# Nanobody mutations against a plasmid maintenance antidote protein

Target, a Clostridiaceae plasmid maintenance system antidote protein (possibly a single domain of it): MLKLDIFKLRLSQARACLSVEELATKAEIARISLSRILNGESNATPKTIGKLAKALDVDVTELLKDEE

Starting nanobody: QVQLVESGGGSVQAGGSLRLSCAASGKILSIIAAGWFRQAPGKEREGVAALVVIDGETYYADSVKGRFTVSLDNAKNTVYLQMNSLKPEDTALYYCAAVVRYRTSSGRLVPKYYWGQGTQVTVSA

The two are predicted to dock like this:
Amino acid sequence: MLKLDIFKLRLSQARACLSVEELATKAEIARISLSRILNGESNATPKTIGKLAKALDVDVTELLKDEE
Amino acid sequence: QVQLVESGGGSVQAGGSLRLSCAASGKILSIIAAGWFRQAPGKEREGVAALVVIDGETYYADSVKGRFTVSLDNAKNTVYLQMNSLKPEDTALYYCAAVVRYRTSSGRLVPKYYWGQGTQVTVSA
Repeated sequence: MLKLDIFKLRLSQARACLSVEELATKAEIARISLSRILNGESNATPKTIGKLAKALDVDVTELLKDEE
Repeated sequence: QVQLVESGGGSVQAGGSLRLSCAASGKILSIIAAGWFRQAPGKEREGVAALVVIDGETYYADSVKGRFTVSLDNAKNTVYLQMNSLKPEDTALYYCAAVVRYRTSSGRLVPKYYWGQGTQVTVSA
């Protein structure tokens, strides 16, 4: 199961110089959905993680929690 | 070439405080975001704190809220993690990560994401 690391996501968002609204638009997801994910209120689906990675121009693995 | 070097780790008794530093070396213009991550033996590496300069926002894991403070001194290109009221469960290898801007040889400003090598924090009961 893919686990999104919210802290890595925030750092990648900063690298891309995108606001939350701009990231949501570029990733083609609702702003409220992205806000809930960033606040830890909902989990991102694998599809949503892929959209975020594409919008941030990073490999999906750069947004995931490290495994043991 | 940019390197992140953590320091300030060590051993402390529960209830104590430590301040970790993460200095960016090399020719950089600024740090625009930074984060601290930790990995305890046998566990996944987890995000602990992050600071995003553009927004002025800081973010903390629930397990450290109210005890840890992330900050940045851009004049020194150094990120800090002030850890107060330390608990044995805070024992881990602590890593910094930062997004830095630097000017390429062609004059472009590029942001890049870097990781440090980690510094050990041990909290005894």

The site centred on a helical stretch of the target that presented hydrophobic F7, L11 and A14 alongside basic K8, R10 and R15. The nanobody met it with framework residues, CDR2 and CDR3. Numbering is sequential along each chain and follows no antibody scheme.

Every structure and binding verdict here came from computation, with nothing measured experimentally. Each mutant was built from the incumbent, the best design up to that point, and compared with it.

## The face opposite target L11 and R15

G35R replaced a CDR1 glycine that only grazed target L11. The mutant ranked far worse, and no reliable model of the complex emerged. A long, charged arginine probably could not fit beside that hydrophobic leucine.

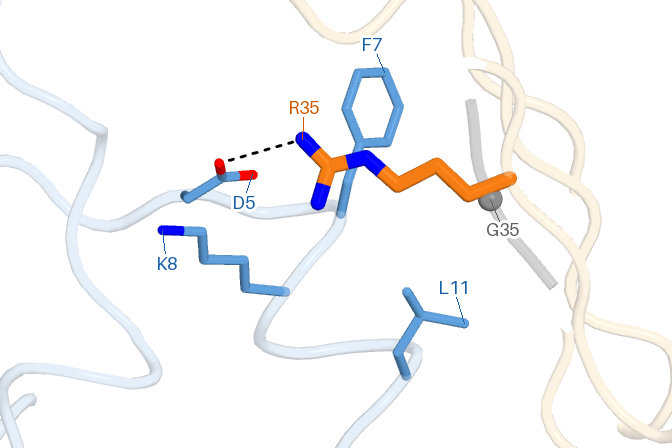
G35R near target F7, K8 and L11, with the old side chain gray, the new one orange and target residues blue. Each close-up shows one of several predicted models, with close polar atoms joined by dashes; some don't hold up in repeat predictions, and the text doesn't count them.

A50D/V99T changed a CDR2 alanine resting on target F7 and a CDR3 valine lying against target L11 and R15. The predicted effect was negative, and the binding mode became uncertain. Both mutations put polar groups into nonpolar contacts, where shedding water is costly, but their shares of the loss could not be separated.

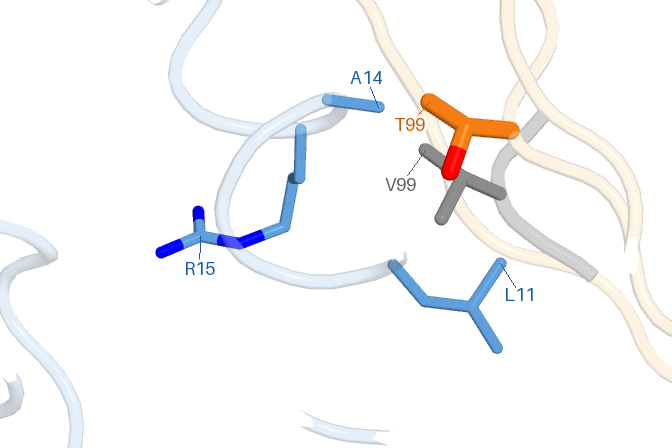
V99T with target L11, A14 and R15.

V99I added a single carbon to the same valine, between target L11 and R15. This was inferior by the score, again without a dependable pose. Since isoleucine is also hydrophobic and β-branched, the result suggested that position 99 was sensitive to size and shape.

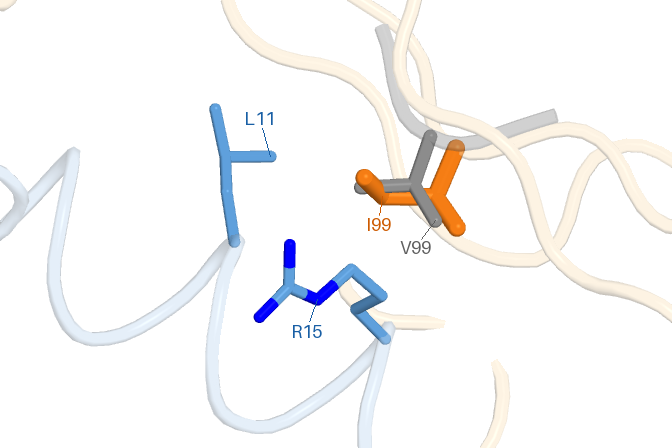
V99I beside target L11 and R15.

Y113E exchanged a CDR3 tyrosine that leaned on target L11 for glutamate. The modelled interaction got much stronger, and this mutant became the incumbent. E113 still touched L11 and added a salt bridge to target R15. Elsewhere, binder E44 gained contact with target E67 and E68, and binder A50 with target R10, while binder Y59 lost its hydrogen bond to R10. Glutamate plausibly suited this spot because its methylene groups could lie against the leucine while its carboxylate complemented the basic surroundings.

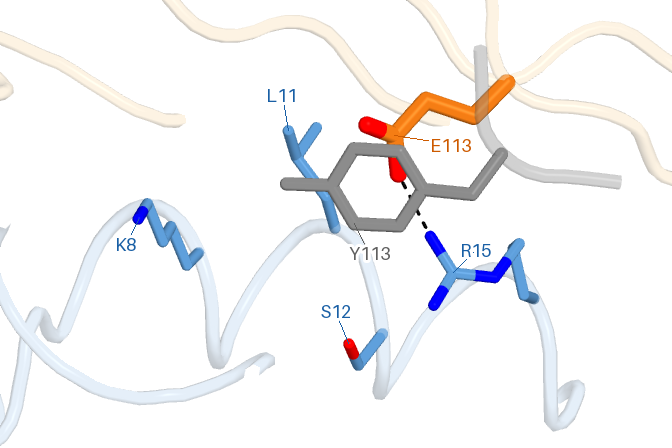
Y113E among target K8, L11, S12 and R15.

## CDR2 alongside target R10

Y59M/V99D altered a CDR2 tyrosine spanning target R10, L38 and N39, together with the valine that now touched target L11, A14 and R15. The predicted effect was strongly negative, and the nanobody could not be placed with confidence. Burying aspartate against L11 was a reasonable suspect, given the earlier setbacks at position 99, although methionine was never tested alone.

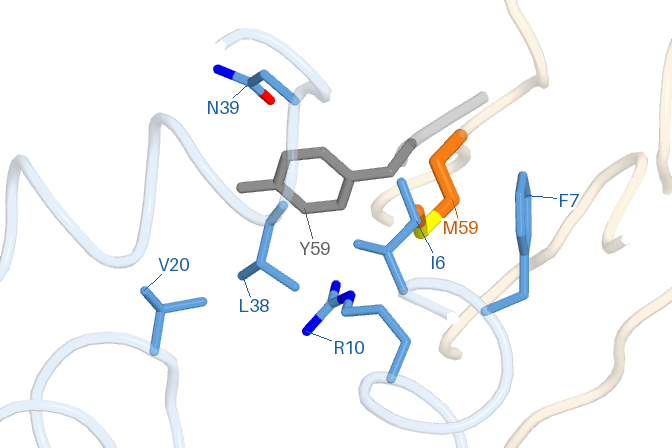
Y59M near target I6, R10, L38 and N39.

Y59Q changed only that tyrosine, with its contacts to target R10, L38 and N39. It ranked better and was carried forward with Y113E. Q59 lay against target I6, R10 and L38 and restored a hydrogen bond to R10. The slim, flexible amide probably reached the arginine more easily than the rigid ring had. The gain came despite binder A50 losing contact with target F7, and binder D55 with target S19.

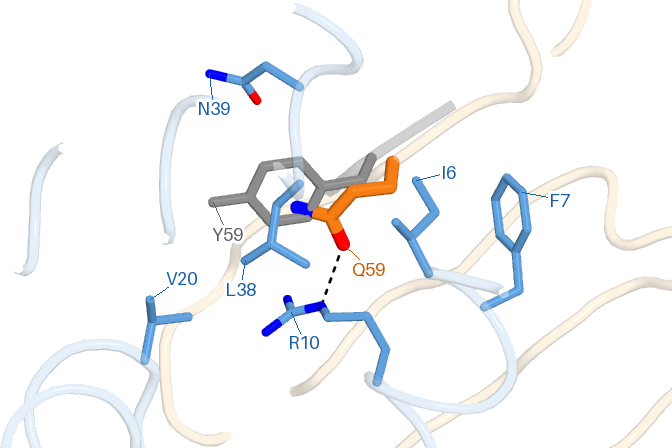
Y59Q with target I6, F7, R10 and L38.

V52P put proline in place of a CDR2 valine seated on target R10 and A14. The modelled interaction got much weaker. P52 made no lasting contact, and target R10 lost both its salt bridge with binder D55 and its hydrogen bond with the backbone of binder E57. Proline restricts the backbone and lacks an amide hydrogen, so it may have distorted the loop. A new hydrogen bond from binder Q59 to the backbone of target L38 did not compensate.

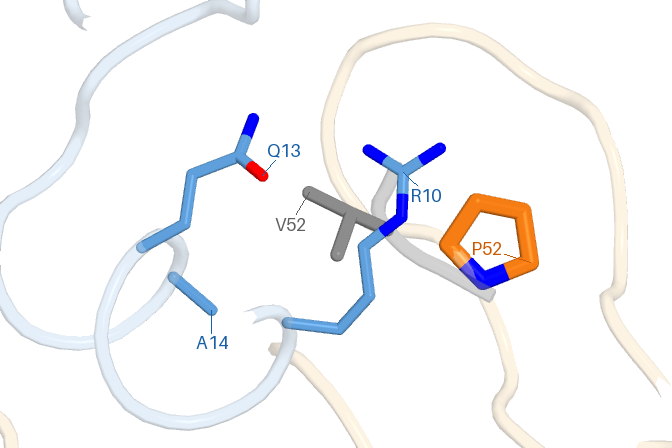
V52P facing target R10, Q13 and A14.

## CDR1 and the loop tips

S30G/T104L involved CDR1 and CDR3 residues that had no persistent contact with the target. The ranking hardly moved, so the incumbent stayed. Neither replacement engaged the target, which probably explained the indifference, although binder D55 picked up contact with target V20.

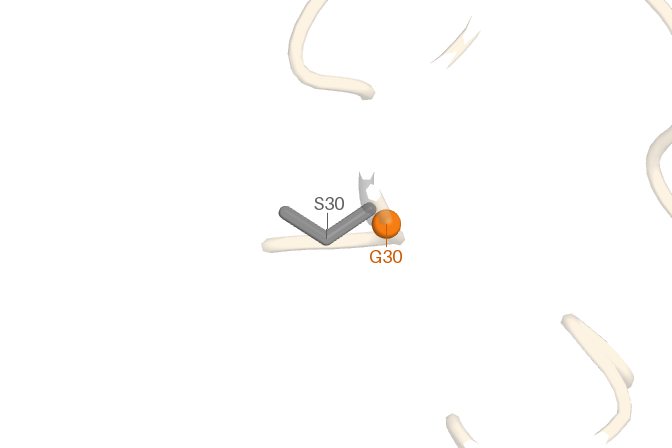
S30G, with no target residue close enough to be drawn.

A34G/D55T changed a CDR1 alanine that brushed target L11 and a CDR2 aspartate that formed a salt bridge with target R10 and hydrogen bonds with target Q13 and the V20 backbone. The pair was inferior by the score. G34 remained marginal, while T55 held none of the aspartate's contacts, and binder E57 paired with R10 instead. Losing the well-connected carboxylate was the likelier cause, though a contribution from glycine could not be excluded.

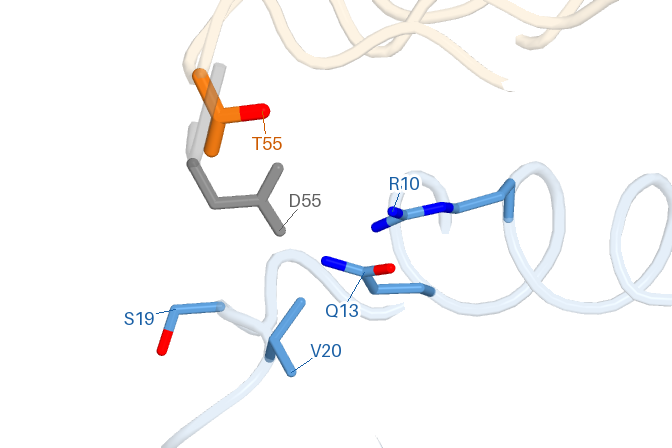
D55T near target R10, Q13, S19 and V20.

A34L/I54F enlarged the alanine at the edge of target L11 and a CDR2 isoleucine that lay on target L18 and S19. The predicted effect was neutral. L34 still only skimmed L11, and F54 kept S19 but not L18. Binder A50 and Q59 gained contact with target F7, while binder D55 lost its hydrogen bonds to target Q13 and V20, and Q59 left target L38. These shifts may have cancelled out.

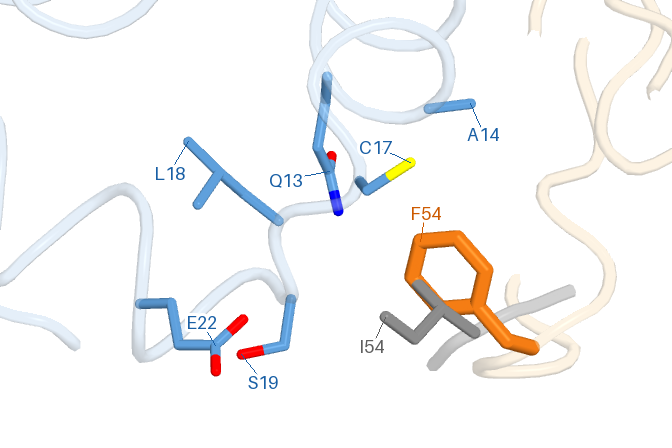
I54F beside target C17, L18, S19 and E22.

I54Y tested an aromatic ring alone at that position, next to target L18 and S19. It ranked level with the incumbent and was not kept. Y54 touched only S19, and the surrounding gains and losses matched those of the phenylalanine mutant. This edge of the site seemed to accommodate rings without rewarding them.

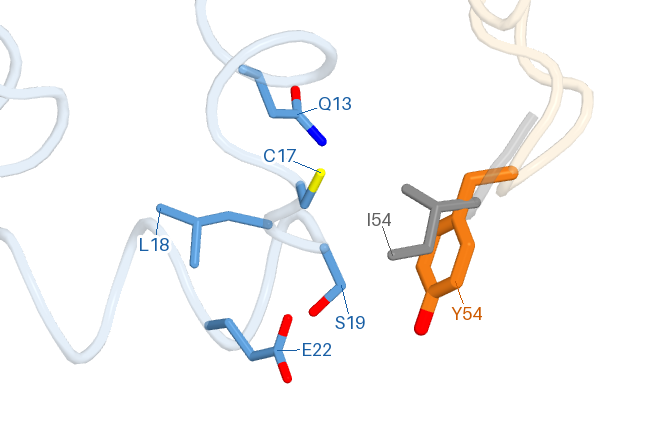
I54Y beside target C17, L18, S19 and E22.

A33G/L109V trimmed a CDR1 alanine that lightly touched target L11 and A14, and a CDR3 leucine with no regular target contact. This mutant was superior by the score, and both mutations joined the incumbent. G33 just reached A14, and V109 stayed out of contact. Elsewhere, binder A97 settled against target L11 and binder D55 regained target S19. Smaller side chains may have let the loops seat more closely, but neither mutation could be credited individually.

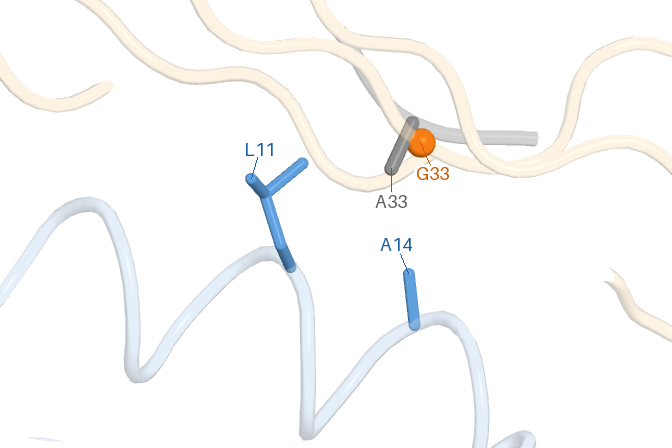
A33G opposite target L11 and A14.

## Around target R10, Q13 and A14

V52A/P111D shortened the valine on target R10 and A14 and replaced a CDR3 proline that rested on target R15. The modelled interaction was essentially unchanged, and the pair was left behind. A52 retained only A14, while D111 made glancing contact with target R15 and C17 and formed no salt bridge. A nearby opposite charge thus did not guarantee an ion pair. The alanine may have been tolerated, or the two effects may have offset each other.

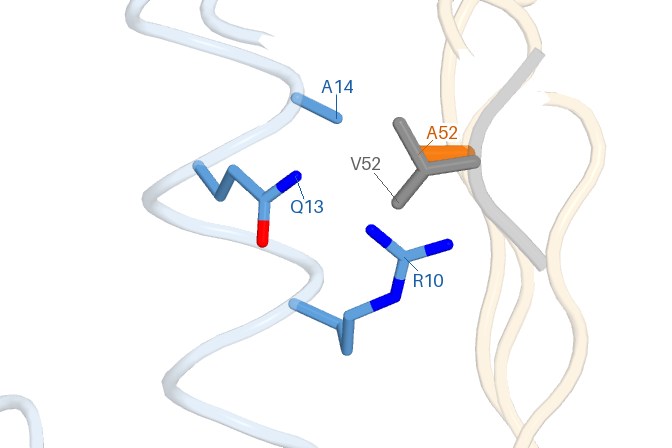
V52A with target R10, Q13 and A14.

G35P/D55R changed the glycine bordering target L11 and the aspartate engaged with target R10, Q13, S19 and V20. It ranked far worse. P35 made fuller contact with L11, but binder F37 lost its own, and R55 found no stable partner. Binder E57 again formed a salt bridge with R10, while losing its backbone hydrogen bond there. Reversing the charge beside R10 and forcing proline into a β-strand were both plausible causes.

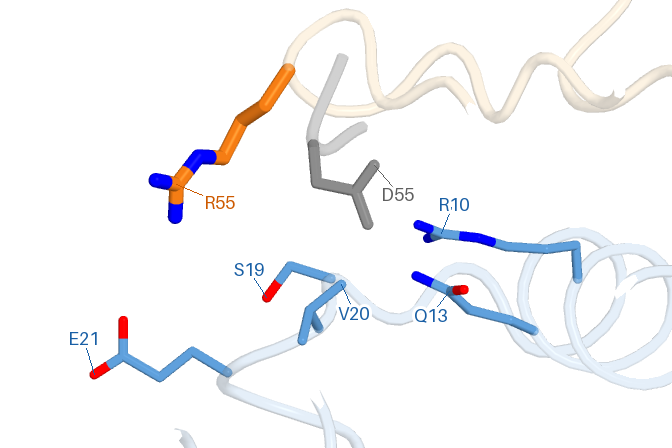
D55R near target R10, Q13, S19 and V20.

V52Q gave a longer, polar side chain to the position facing target R10 and A14. The predicted effect was negative. Q52 kept both contacts and even hydrogen-bonded to the R10 backbone, and binder E57 gained a salt bridge to R10. However, the E57 backbone lost its bond to R10, and binder D55 lost target S19 and its bond to target V20. As with proline, the cost seemed to lie in disturbing neighbouring CDR2 contacts.

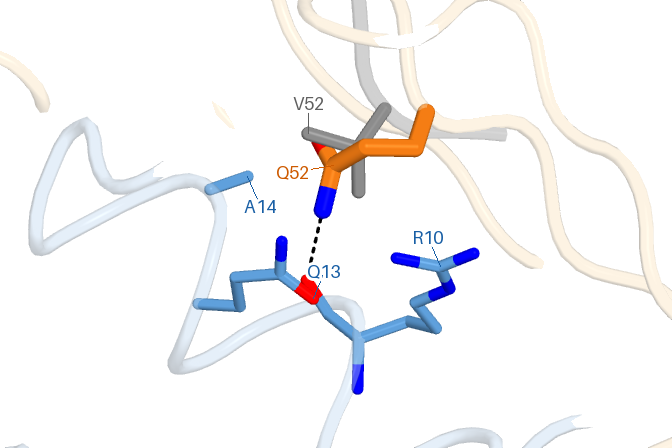
V52Q against target R10, Q13 and A14.

L51A shrank a CDR2 leucine that had only slight contact with target R10. The mutant was neither superior nor inferior by the score, and the incumbent remained. A51 was equally peripheral and the other contacts held, suggesting that this side chain contributed little to the interface.

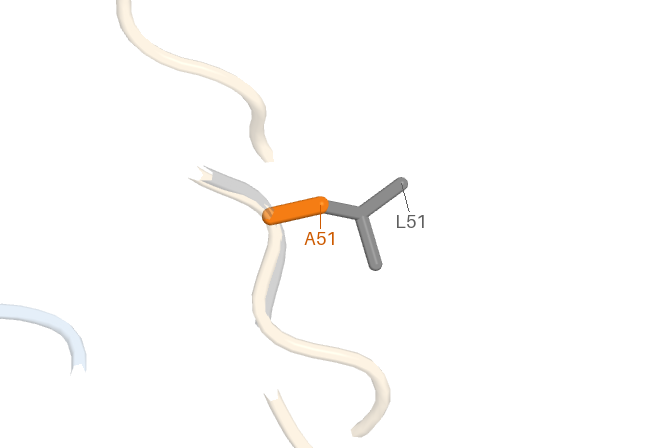
L51A, with no target residue near enough to be shown.

T58M lengthened another CDR2 residue on the fringe of target R10. It ranked about the same and was not adopted. M58 scarcely reached R10, and binder D55 lost contact with target S19. The extra hydrophobic length apparently found nothing useful to cover.

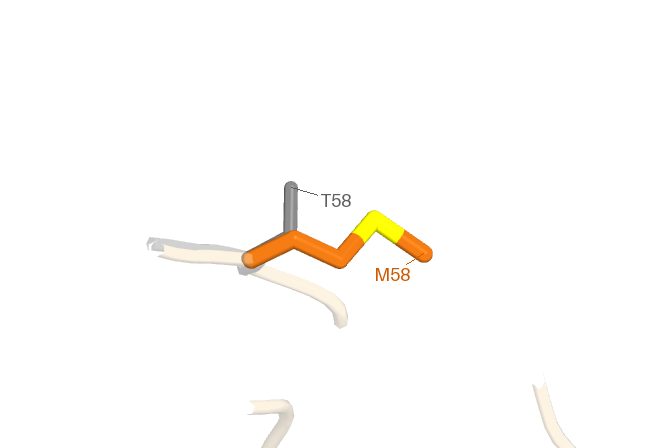
T58M, with no target residue within drawing range.

## What the target wants from a binder

The best design overall was A33G/Y59Q/L109V/Y113E, which ranked far better than the start and had a confidently predicted interface.

Final nanobody: QVQLVESGGGSVQAGGSLRLSCAASGKILSIIGAGWFRQAPGKEREGVAALVVIDGETQYADSVKGRFTVSLDNAKNTVYLQMNSLKPEDTALYYCAAVVRYRTSSGRVVPKEYWGQGTQVTVSA

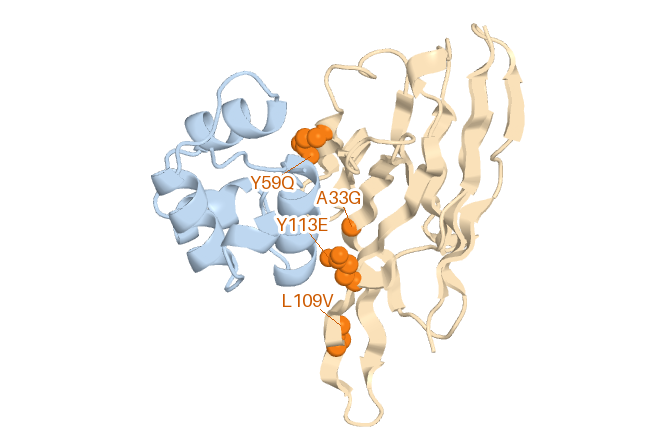
The final complex, with the target pale blue, the binder pale orange and side chains that differ from the start as orange spheres.

The predictions favored a closely fitted nonpolar core. Binder F37 covered target F7, K8 and L11, with binder A61 on F7 and A97 on L11. Binder V99 sat against target L11, A14 and R15, and no replacement ranked as well, even isoleucine. Glycine was the safest choice at binder position 35.

Around that core, they favored acidic and polar partners for the target's arginines. Target R10 was held by binder D55, Q59 and the E57 backbone, while the E57 side chain paired with target R31. A small nonpolar residue at binder position 52 suited this arrangement. Glutamate at binder position 113 gave the largest predicted gain, although the final model retained only its contact with target L11, so the R15 salt bridge may not have been the whole explanation.

The predictions argued against bulk or charge in the core, proline or glutamine at binder position 52 and, less certainly because those mutations came in pairs, giving up D55. Changes at peripheral binder positions such as 51, 54 and 58 offered little. New contacts were no help in mutants that lost the CDR2 interactions already holding target R10 and its neighbours.